# Designing a nanobody against Veg protein

Target, bacterial Veg protein: MKNSLSEIRKKIEAHLGEKVRVRANKGRKKIEEKYGVLEETYPCLFTVKIVEAGHKVSYSYAELLTREVEVELCSTRQKIL

Starting nanobody, numbered sequentially along its chain: QVQLVESGGGLVQAGGSLRLSCAASGFTGPIFVWWWYRQAPGKEREWVAAIFVSDGFTWYADSVKGRFTISRDNAKNTVYLQMNSLKPEDTAVYYCNVLARRPSYGLGDYWGQGTQVTVSA

Computed backbone of the complex, before any changes:
Amino acid sequence: MKNSLSEIRKKIEAHLGEKVRVRANKGRKKIEEKYGVLEETYPCLFTVKIVEAGHKVSYSYAELLTREVEVELCSTRQKIL
Amino acid sequence: QVQLVESGGGLVQAGGSLRLSCAASGFTGPIFVWWWYRQAPGKEREWVAAIFVSDGFTWYADSVKGRFTISRDNAKNTVYLQMNSLKPEDTAVYYCNVLARRPSYGLGDYWGQGTQVTVSA
Repeated sequence: MKNSLSEIRKKIEAHLGEKVRVRANKGRKKIEEKYGVLEETYPCLFTVKIVEAGHKVSYSYAELLTREVEVELCSTRQKIL
Repeated sequence: QVQLVESGGGLVQAGGSLRLSCAASGFTGPIFVWWWYRQAPGKEREWVAAIFVSDGFTWYADSVKGRFTISRDNAKNTVYLQMNSLKPEDTAVYYCNVLARRPSYGLGDYWGQGTQVTVSA
């Protein structure tokens, strides 16, 4: 499974600076959609700077795998996972 | 050396207009997003507007929507904030903020020093 996590990180790294739409399940039927910029990656998580409020949010690669978070590249409309 | 310089602030009567500028210099990589923020005395800094460089898409805080317009000059590394129908509540130091490619790996988050806007009743 190392290949899966490191591949996810590399995909995010390849798109740093790109505009994304992030859909996050906040629980209890709360789904939040925000636009932001892929900012930085770490071994287990990545950050997005949310455009509307200008704050930074971290998401784990596990959240992408479970689809609790979805990240879509605005330029291609393709999901990273 | 990377620098953001805001200008265009000043004293204006309520109902008036001002145009702020933020000029970027020394950046060796692309700027991806420009933000304007403001901070009134005794309050936390708040977001005002944003513009994506790639497609020109803009966002505004509810408190300024319809009154303020963010724009940029593609030929210059400069963003503007046109502020119309100003209210005393708009009194603040206005800051420019960008997310840009660092000379090293990754992105950097850069801030200007701010420009004062004072709106008198």

All structures and binding outcomes here are computed predictions, not measurements.

## Design 1: Arg101Lys and Leu107Met

In the nanobody's CDR3, Arg101 hydrogen-bonds to the backbone of target Leu16, and Leu107 rests against target Glu39. With both mutated, predicted affinity falls, so the starting sequence remains the working design. Met107 spreads over target Leu16, Gly17 and Glu39, but Lys101 holds no lasting contact. The lost hydrogen bond may be the cost, though the pair cannot be separated here.

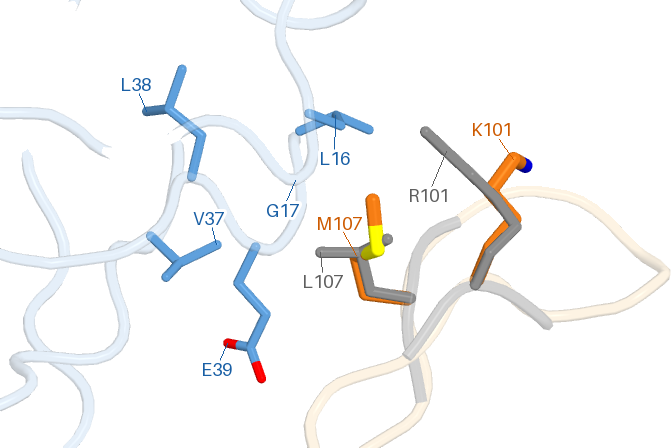
Leu107Met and Arg101Lys near target Leu16, Gly17 and Glu39, with old side chains gray, new ones orange and target residues blue. Dashes in these pictures mark polar contacts in a single prediction; the text follows the consensus of the predictions, so the two can differ.

## Design 2: Phe52Leu and Gly106Leu

Phe52 in CDR2 lies against target Lys19, Val37 and Val51, while Gly106 in CDR3 has no stable contact. Predicted affinity decreases sharply. The model cannot place the nanobody reliably; losing either the ring's packing or glycine's flexibility could be responsible.

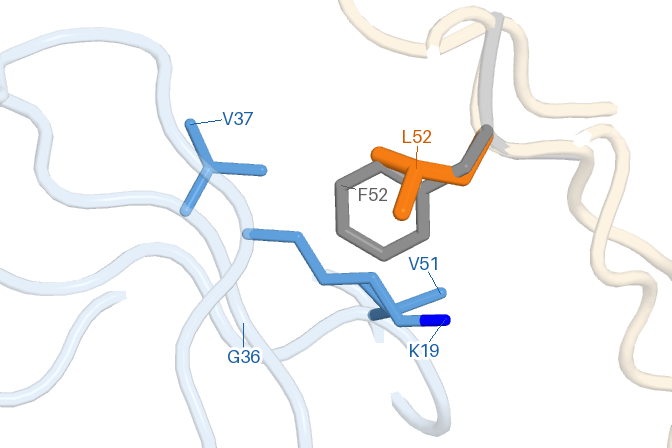
Phe52Leu overlaid on the earlier pose, near target Lys19, Val37 and Val51.

## Design 3: Phe32Gln and Leu107His

Phe32 in CDR1 covers target Gly17, and Leu107 sits on target Glu39. This pair is expected to hurt badly. Two nonpolar side chains become polar, but no dependable binding mode emerges to show which matters.

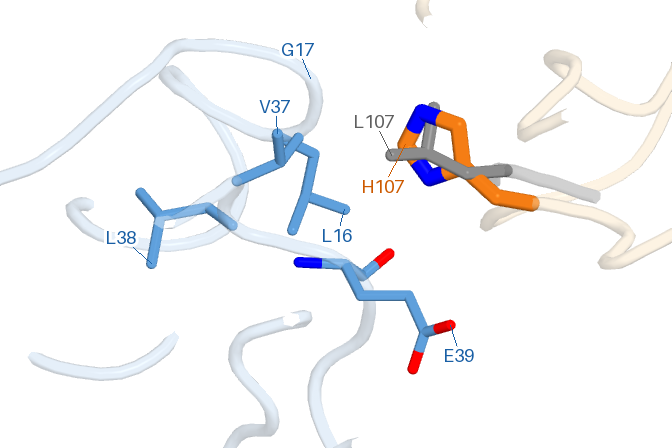
Leu107His beside target Leu16, Gly17 and Glu39.

## Design 4: Leu107Phe

Leu107, the neighbor of target Glu39, now changes alone. Predicted affinity falls steeply, and the complex is uncertain. Since phenylalanine is also hydrophobic, shape is the likelier problem: a rigid ring may not fit here.

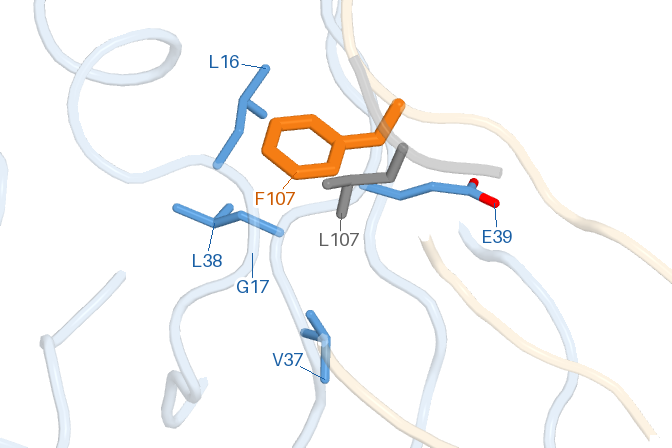
Leu107Phe beside target Leu16, Gly17 and Glu39.

## Design 5: Leu99Glu

Leu99 in CDR3 packs against target Val37 and Glu39. The mutation brings a large decrease in predicted affinity, with no trustworthy pose. It plausibly removes nonpolar cover from the valine while forcing two negative charges together.

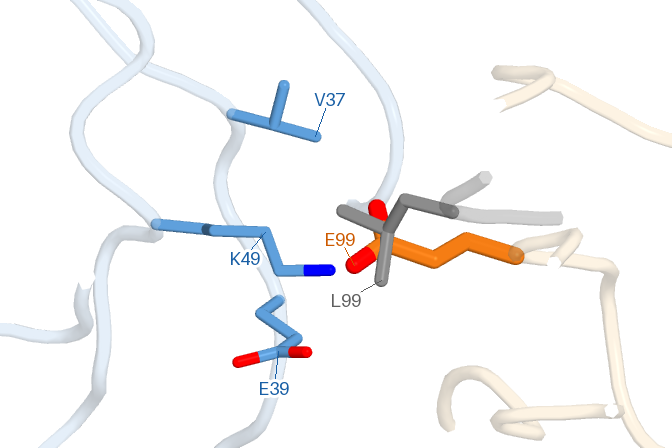
Leu99Glu near target Val37, Glu39 and Lys49.

## Design 6: Phe32Asn

The Phe32 ring leans on target Gly17. With asparagine there, predicted affinity rises, and this becomes the working design.

Asn32 hydrogen-bonds to the Gly17 backbone. Glycine leaves its main chain accessible, which probably suits a short amide. The interface also shifts: nanobody Val33 gains contact with target Val51, while Phe52 leaves target Val37 and framework Tyr37 loses its hydrogen bond to target Gly54.

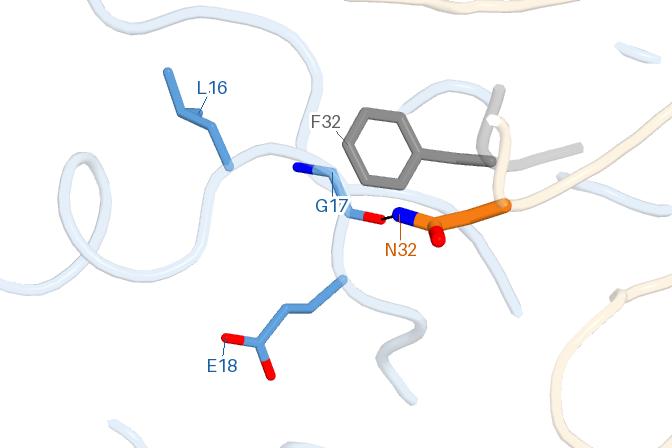
Phe32Asn beside target Leu16, Gly17 and Glu18.

## Design 7: Asn97Tyr

Asn97 in CDR3 hydrogen-bonds to target Lys49. Tyrosine is expected to hurt, so asparagine stays. Tyr97 keeps the bond and adds packing against the lysine, but nanobody Asp109 loses its salt bridges to target Lys49 and Lys56, and nanobody Trp35 comes off target Gly54. The larger ring seems to disturb more than it contributes.

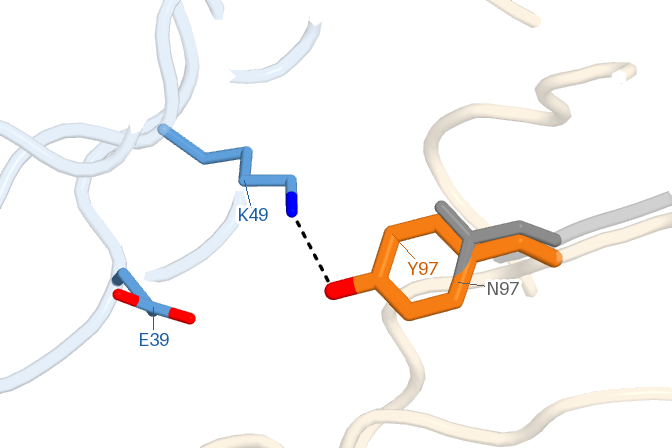
Asn97Tyr near target Glu39 and Lys49.

## Design 8: Tyr105Arg

In the working design, CDR3's Tyr105 hydrogen-bonds to target Glu13 and Thr41. Predicted affinity is essentially unchanged, and the mutation is not kept. Arg105 gives up both bonds and only grazes target Glu40, suggesting that those bonds contribute little.

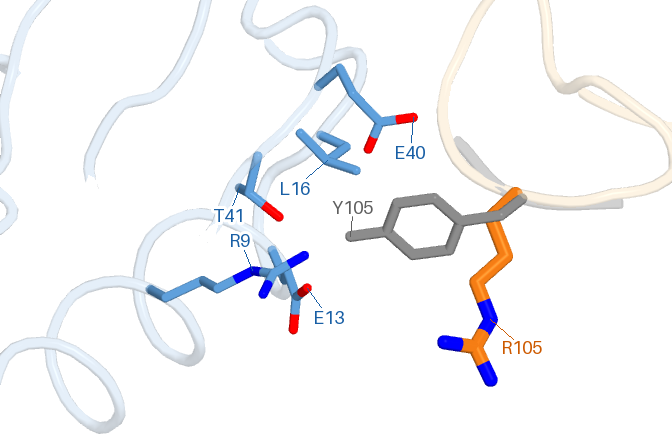
Tyr105Arg near target Glu13, Glu40 and Thr41.

## Design 9: Trp35Glu

Trp35 in CDR1 packs against target Lys49, Val51 and Gly54 and hydrogen-bonds to the Val51 backbone. Replacing it makes predicted affinity fall a long way. Glu35 forms a salt bridge with Lys49 but reproduces none of the tryptophan's packing or backbone bonding. One charge pair apparently cannot replace an indole that does both jobs.

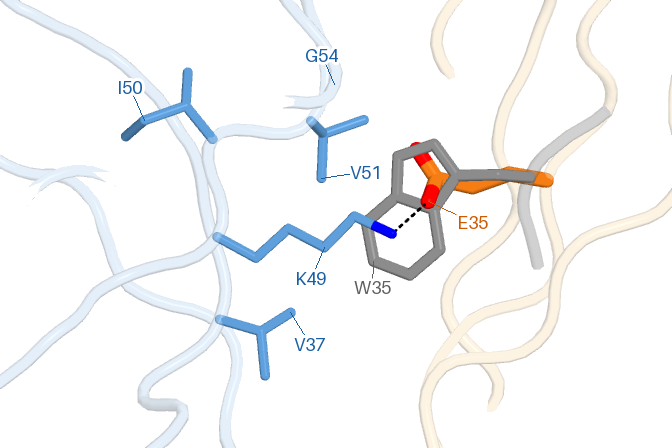
Trp35Glu near target Lys49, Val51 and Gly54.

## Design 10: Asn32Leu and Gly56Asp

Asn32 bonds to the backbone of target Gly17, whereas Gly56 in CDR2 has no consistent partner. Together, these mutations are expected to hurt severely, and the model finds no convincing placement. Leucine's side chain cannot hydrogen-bond, but aspartate might also strain CDR2, so the cause is unresolved.

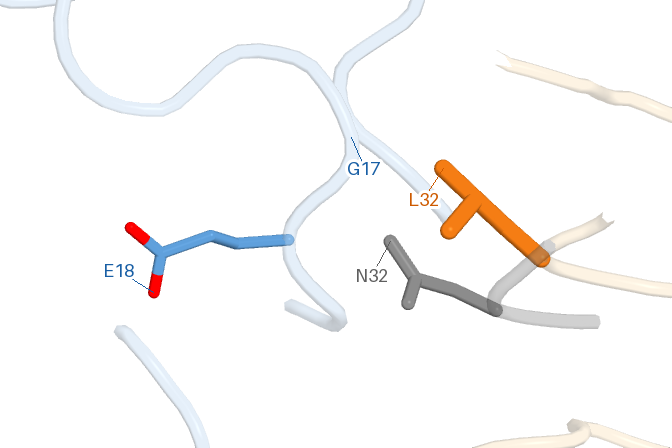
Asn32Leu beside target Gly17 and Glu18.

## Design 11: Ala50Gly and Phe52Leu

In CDR2, Ala50 brushes target Val51 and Phe52 rests on target Lys19. Predicted affinity decreases greatly, without a reliable pose. Both side chains shrink, perhaps leaving too little packing. Leu52 has now appeared in two unfavorable pairs, which makes it a suspect without isolating it.

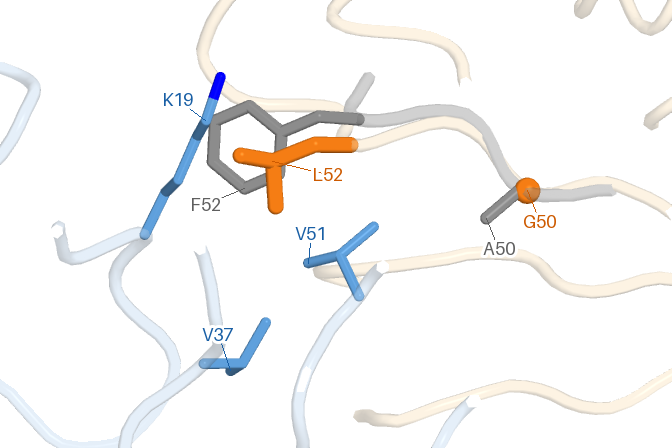
Phe52Leu and Ala50Gly overlaid on the earlier pose, near target Lys19, Val37 and Val51.

## Design 12: Leu99Ser

Leu99 now touches target Val37, Glu39 and Lys49. With serine, predicted affinity falls, and leucine is retained. Ser99 hydrogen-bonds to Glu39 but loses the packing, and nanobody Trp35 loses its bond to the target Val51 backbone. Taken with Leu99Glu, this suggests that the site needs nonpolar bulk despite its charged neighbors.

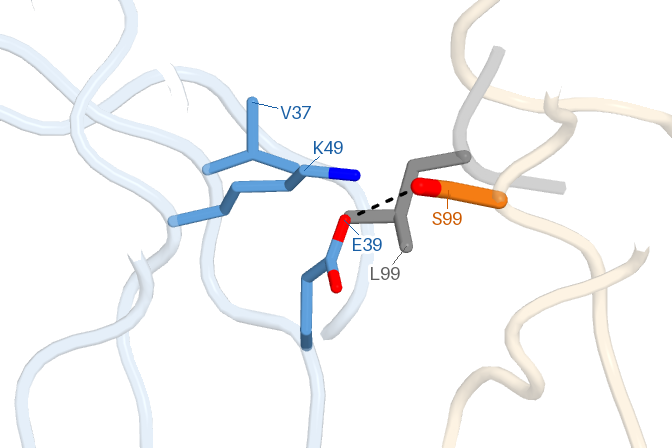
Leu99Ser near target Val37, Glu39 and Lys49.

## Design 13: Asp55Glu

Asp55 in CDR2 forms a salt bridge with target Lys19. Lengthening it by one methylene increases predicted affinity, so Glu55 joins Asn32 in the working design.

The salt bridge persists, and nearby nanobody residues gain contacts: Asn32 packs against Lys19, Ser54 hydrogen-bonds to it, and Phe52 reaches target Cys74. The extra reach may let the loops settle around the lysine while preserving the charge pair.

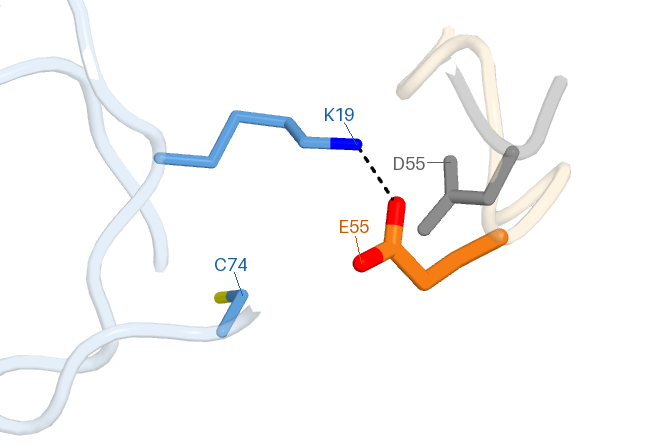
Asp55Glu near target Lys19 and Cys74.

## Design 14: Arg101Lys

Arg101 makes only a glancing contact with target Leu16 in this working design. Predicted affinity holds about level, and arginine stays. Lys101 has no persistent contact, but there was little to lose. This does not settle Design 1, where the arginine had a hydrogen bond to give up.

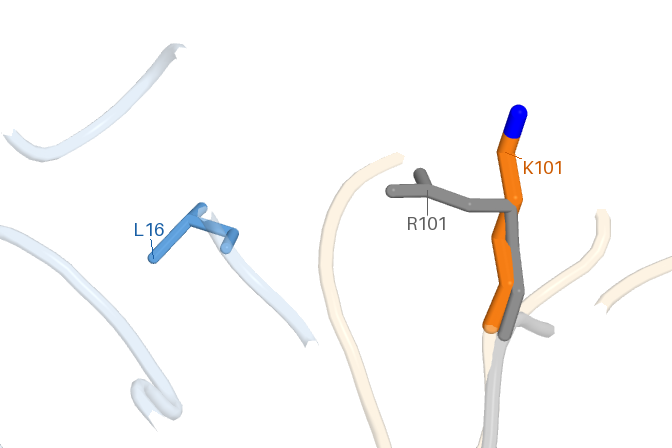
Arg101Lys near target Leu16.

## Design 15: Phe52Ile and Trp59Met

These CDR2 aromatics both touch target Tyr35 and Val51. Phe52 also reaches target Lys19 and Cys74, and Trp59 reaches target Glu52. Changing both is expected to hurt greatly.

Ile52 keeps only Lys19 and Val51, Met59 keeps only Glu52, and nanobody Phe57 also comes off Tyr35. Three contacts with that tyrosine vanish together, a plausible explanation that singles out neither mutation.

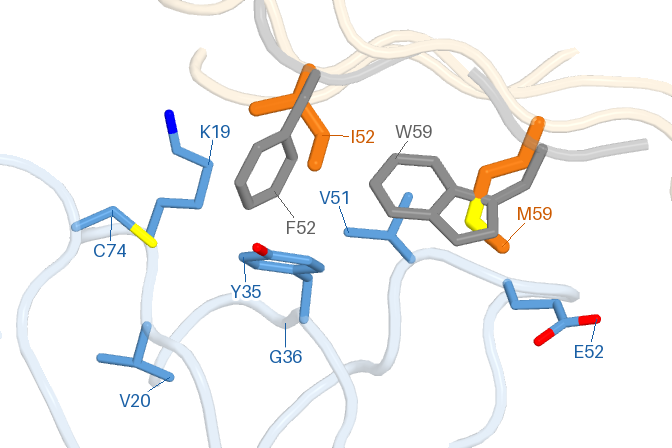
Phe52Ile and Trp59Met near target Lys19, Tyr35, Val51 and Glu52.

## Design 16: Asn32Ile

Asn32 bonds to the target Gly17 backbone and lies against target Lys19. Predicted affinity falls heavily with isoleucine, and the pose becomes uncertain. The side-chain hydrogen bond is no longer possible, but the original phenylalanine managed without it, so branching close to the backbone may also fit poorly.

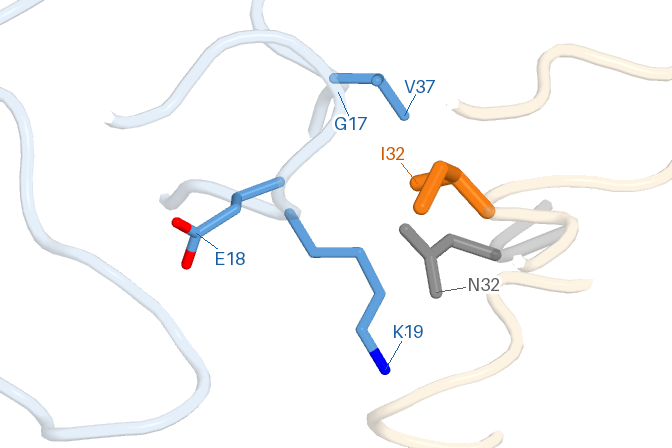
Asn32Ile overlaid on the earlier pose, near target Gly17, Glu18 and Lys19.

## Design 17: Phe52Met and Leu107Met

Phe52 contacts target Lys19, Tyr35, Val51 and Cys74, while Leu107 now covers target Leu16, Gly17 and Glu39. Predicted affinity increases, and both methionines enter the working design.

Met52 keeps Lys19 and Tyr35, and Met107 keeps all three of leucine's partners. Nanobody Glu55 adds packing against Lys19, while Ser54 loses its hydrogen bond there. These contacts do not readily explain the gain. Flexible, unbranched side chains may simply fit better, but neither mutation can be credited alone, especially as Met107 was also in the unfavorable Design 1.

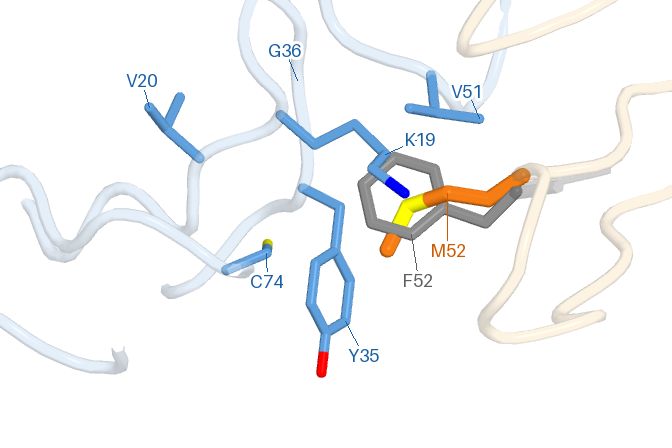
Phe52Met near target Lys19, Tyr35, Val51 and Cys74.

## Design 18: Ser54Gln

Ser54 in CDR2 now only skims target Lys19. Predicted affinity scarcely moves, so serine is kept. Gln54 makes the same marginal contact, its longer side chain apparently finding no new partner.

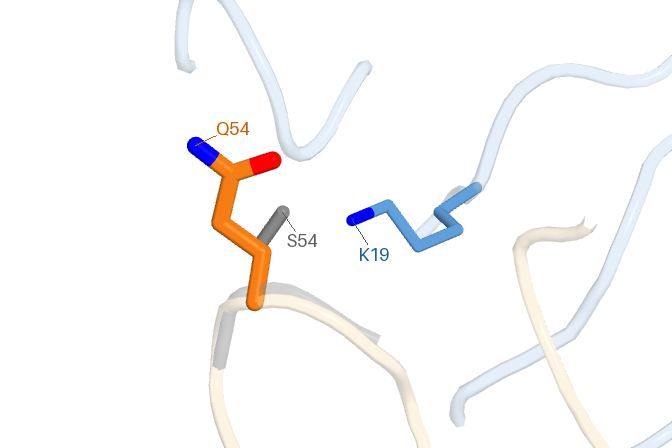
Ser54Gln near target Lys19.

## What the predictions favor against Veg

The best overall is Design 17, carrying Phe32Asn, Phe52Met, Asp55Glu and Leu107Met. Its predicted affinity is far above that of the starting nanobody, and its interface is modelled with confidence.

Final sequence: QVQLVESGGGLVQAGGSLRLSCAASGFTGPINVWWWYRQAPGKEREWVAAIMVSEGFTWYADSVKGRFTISRDNAKNTVYLQMNSLKPEDTAVYYCNVLARRPSYGMGDYWGQGTQVTVSA

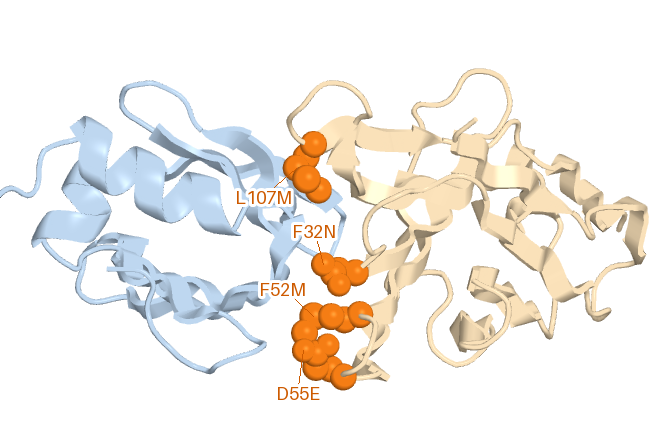
The whole final complex, with the target pale blue, the nanobody pale orange and side chains that differ from the start as orange spheres.

The predictions favor broad packing over the target's strand residues Tyr35, Val37, Lys49 and Val51. Nanobody Trp35 and Leu99 appear central, since each polar replacement lowers predicted affinity even when it adds a salt bridge or hydrogen bond. Target Tyr35 seems best kept covered, here by nanobody Met52, Phe57 and Trp59.

Around that patch, polar groups need the right reach. On the nanobody, the predictions favor asparagine at 32 for the target Gly17 backbone, glutamate at 55 for target Lys19, and a compact Asn97 that leaves Asp109 paired with target Lys49 and Lys56. Methionines at 52 and 107 are favored as a pair, while positions 54, 101 and 105 tolerate the single substitutions tried.

The changes to avoid are a ring at 97 or 107, isoleucine at 32, and glutamate at 35 or 99. Leucine or isoleucine at 52, and leucine or glutamine at 32, also look risky, although each was tried only alongside another mutation.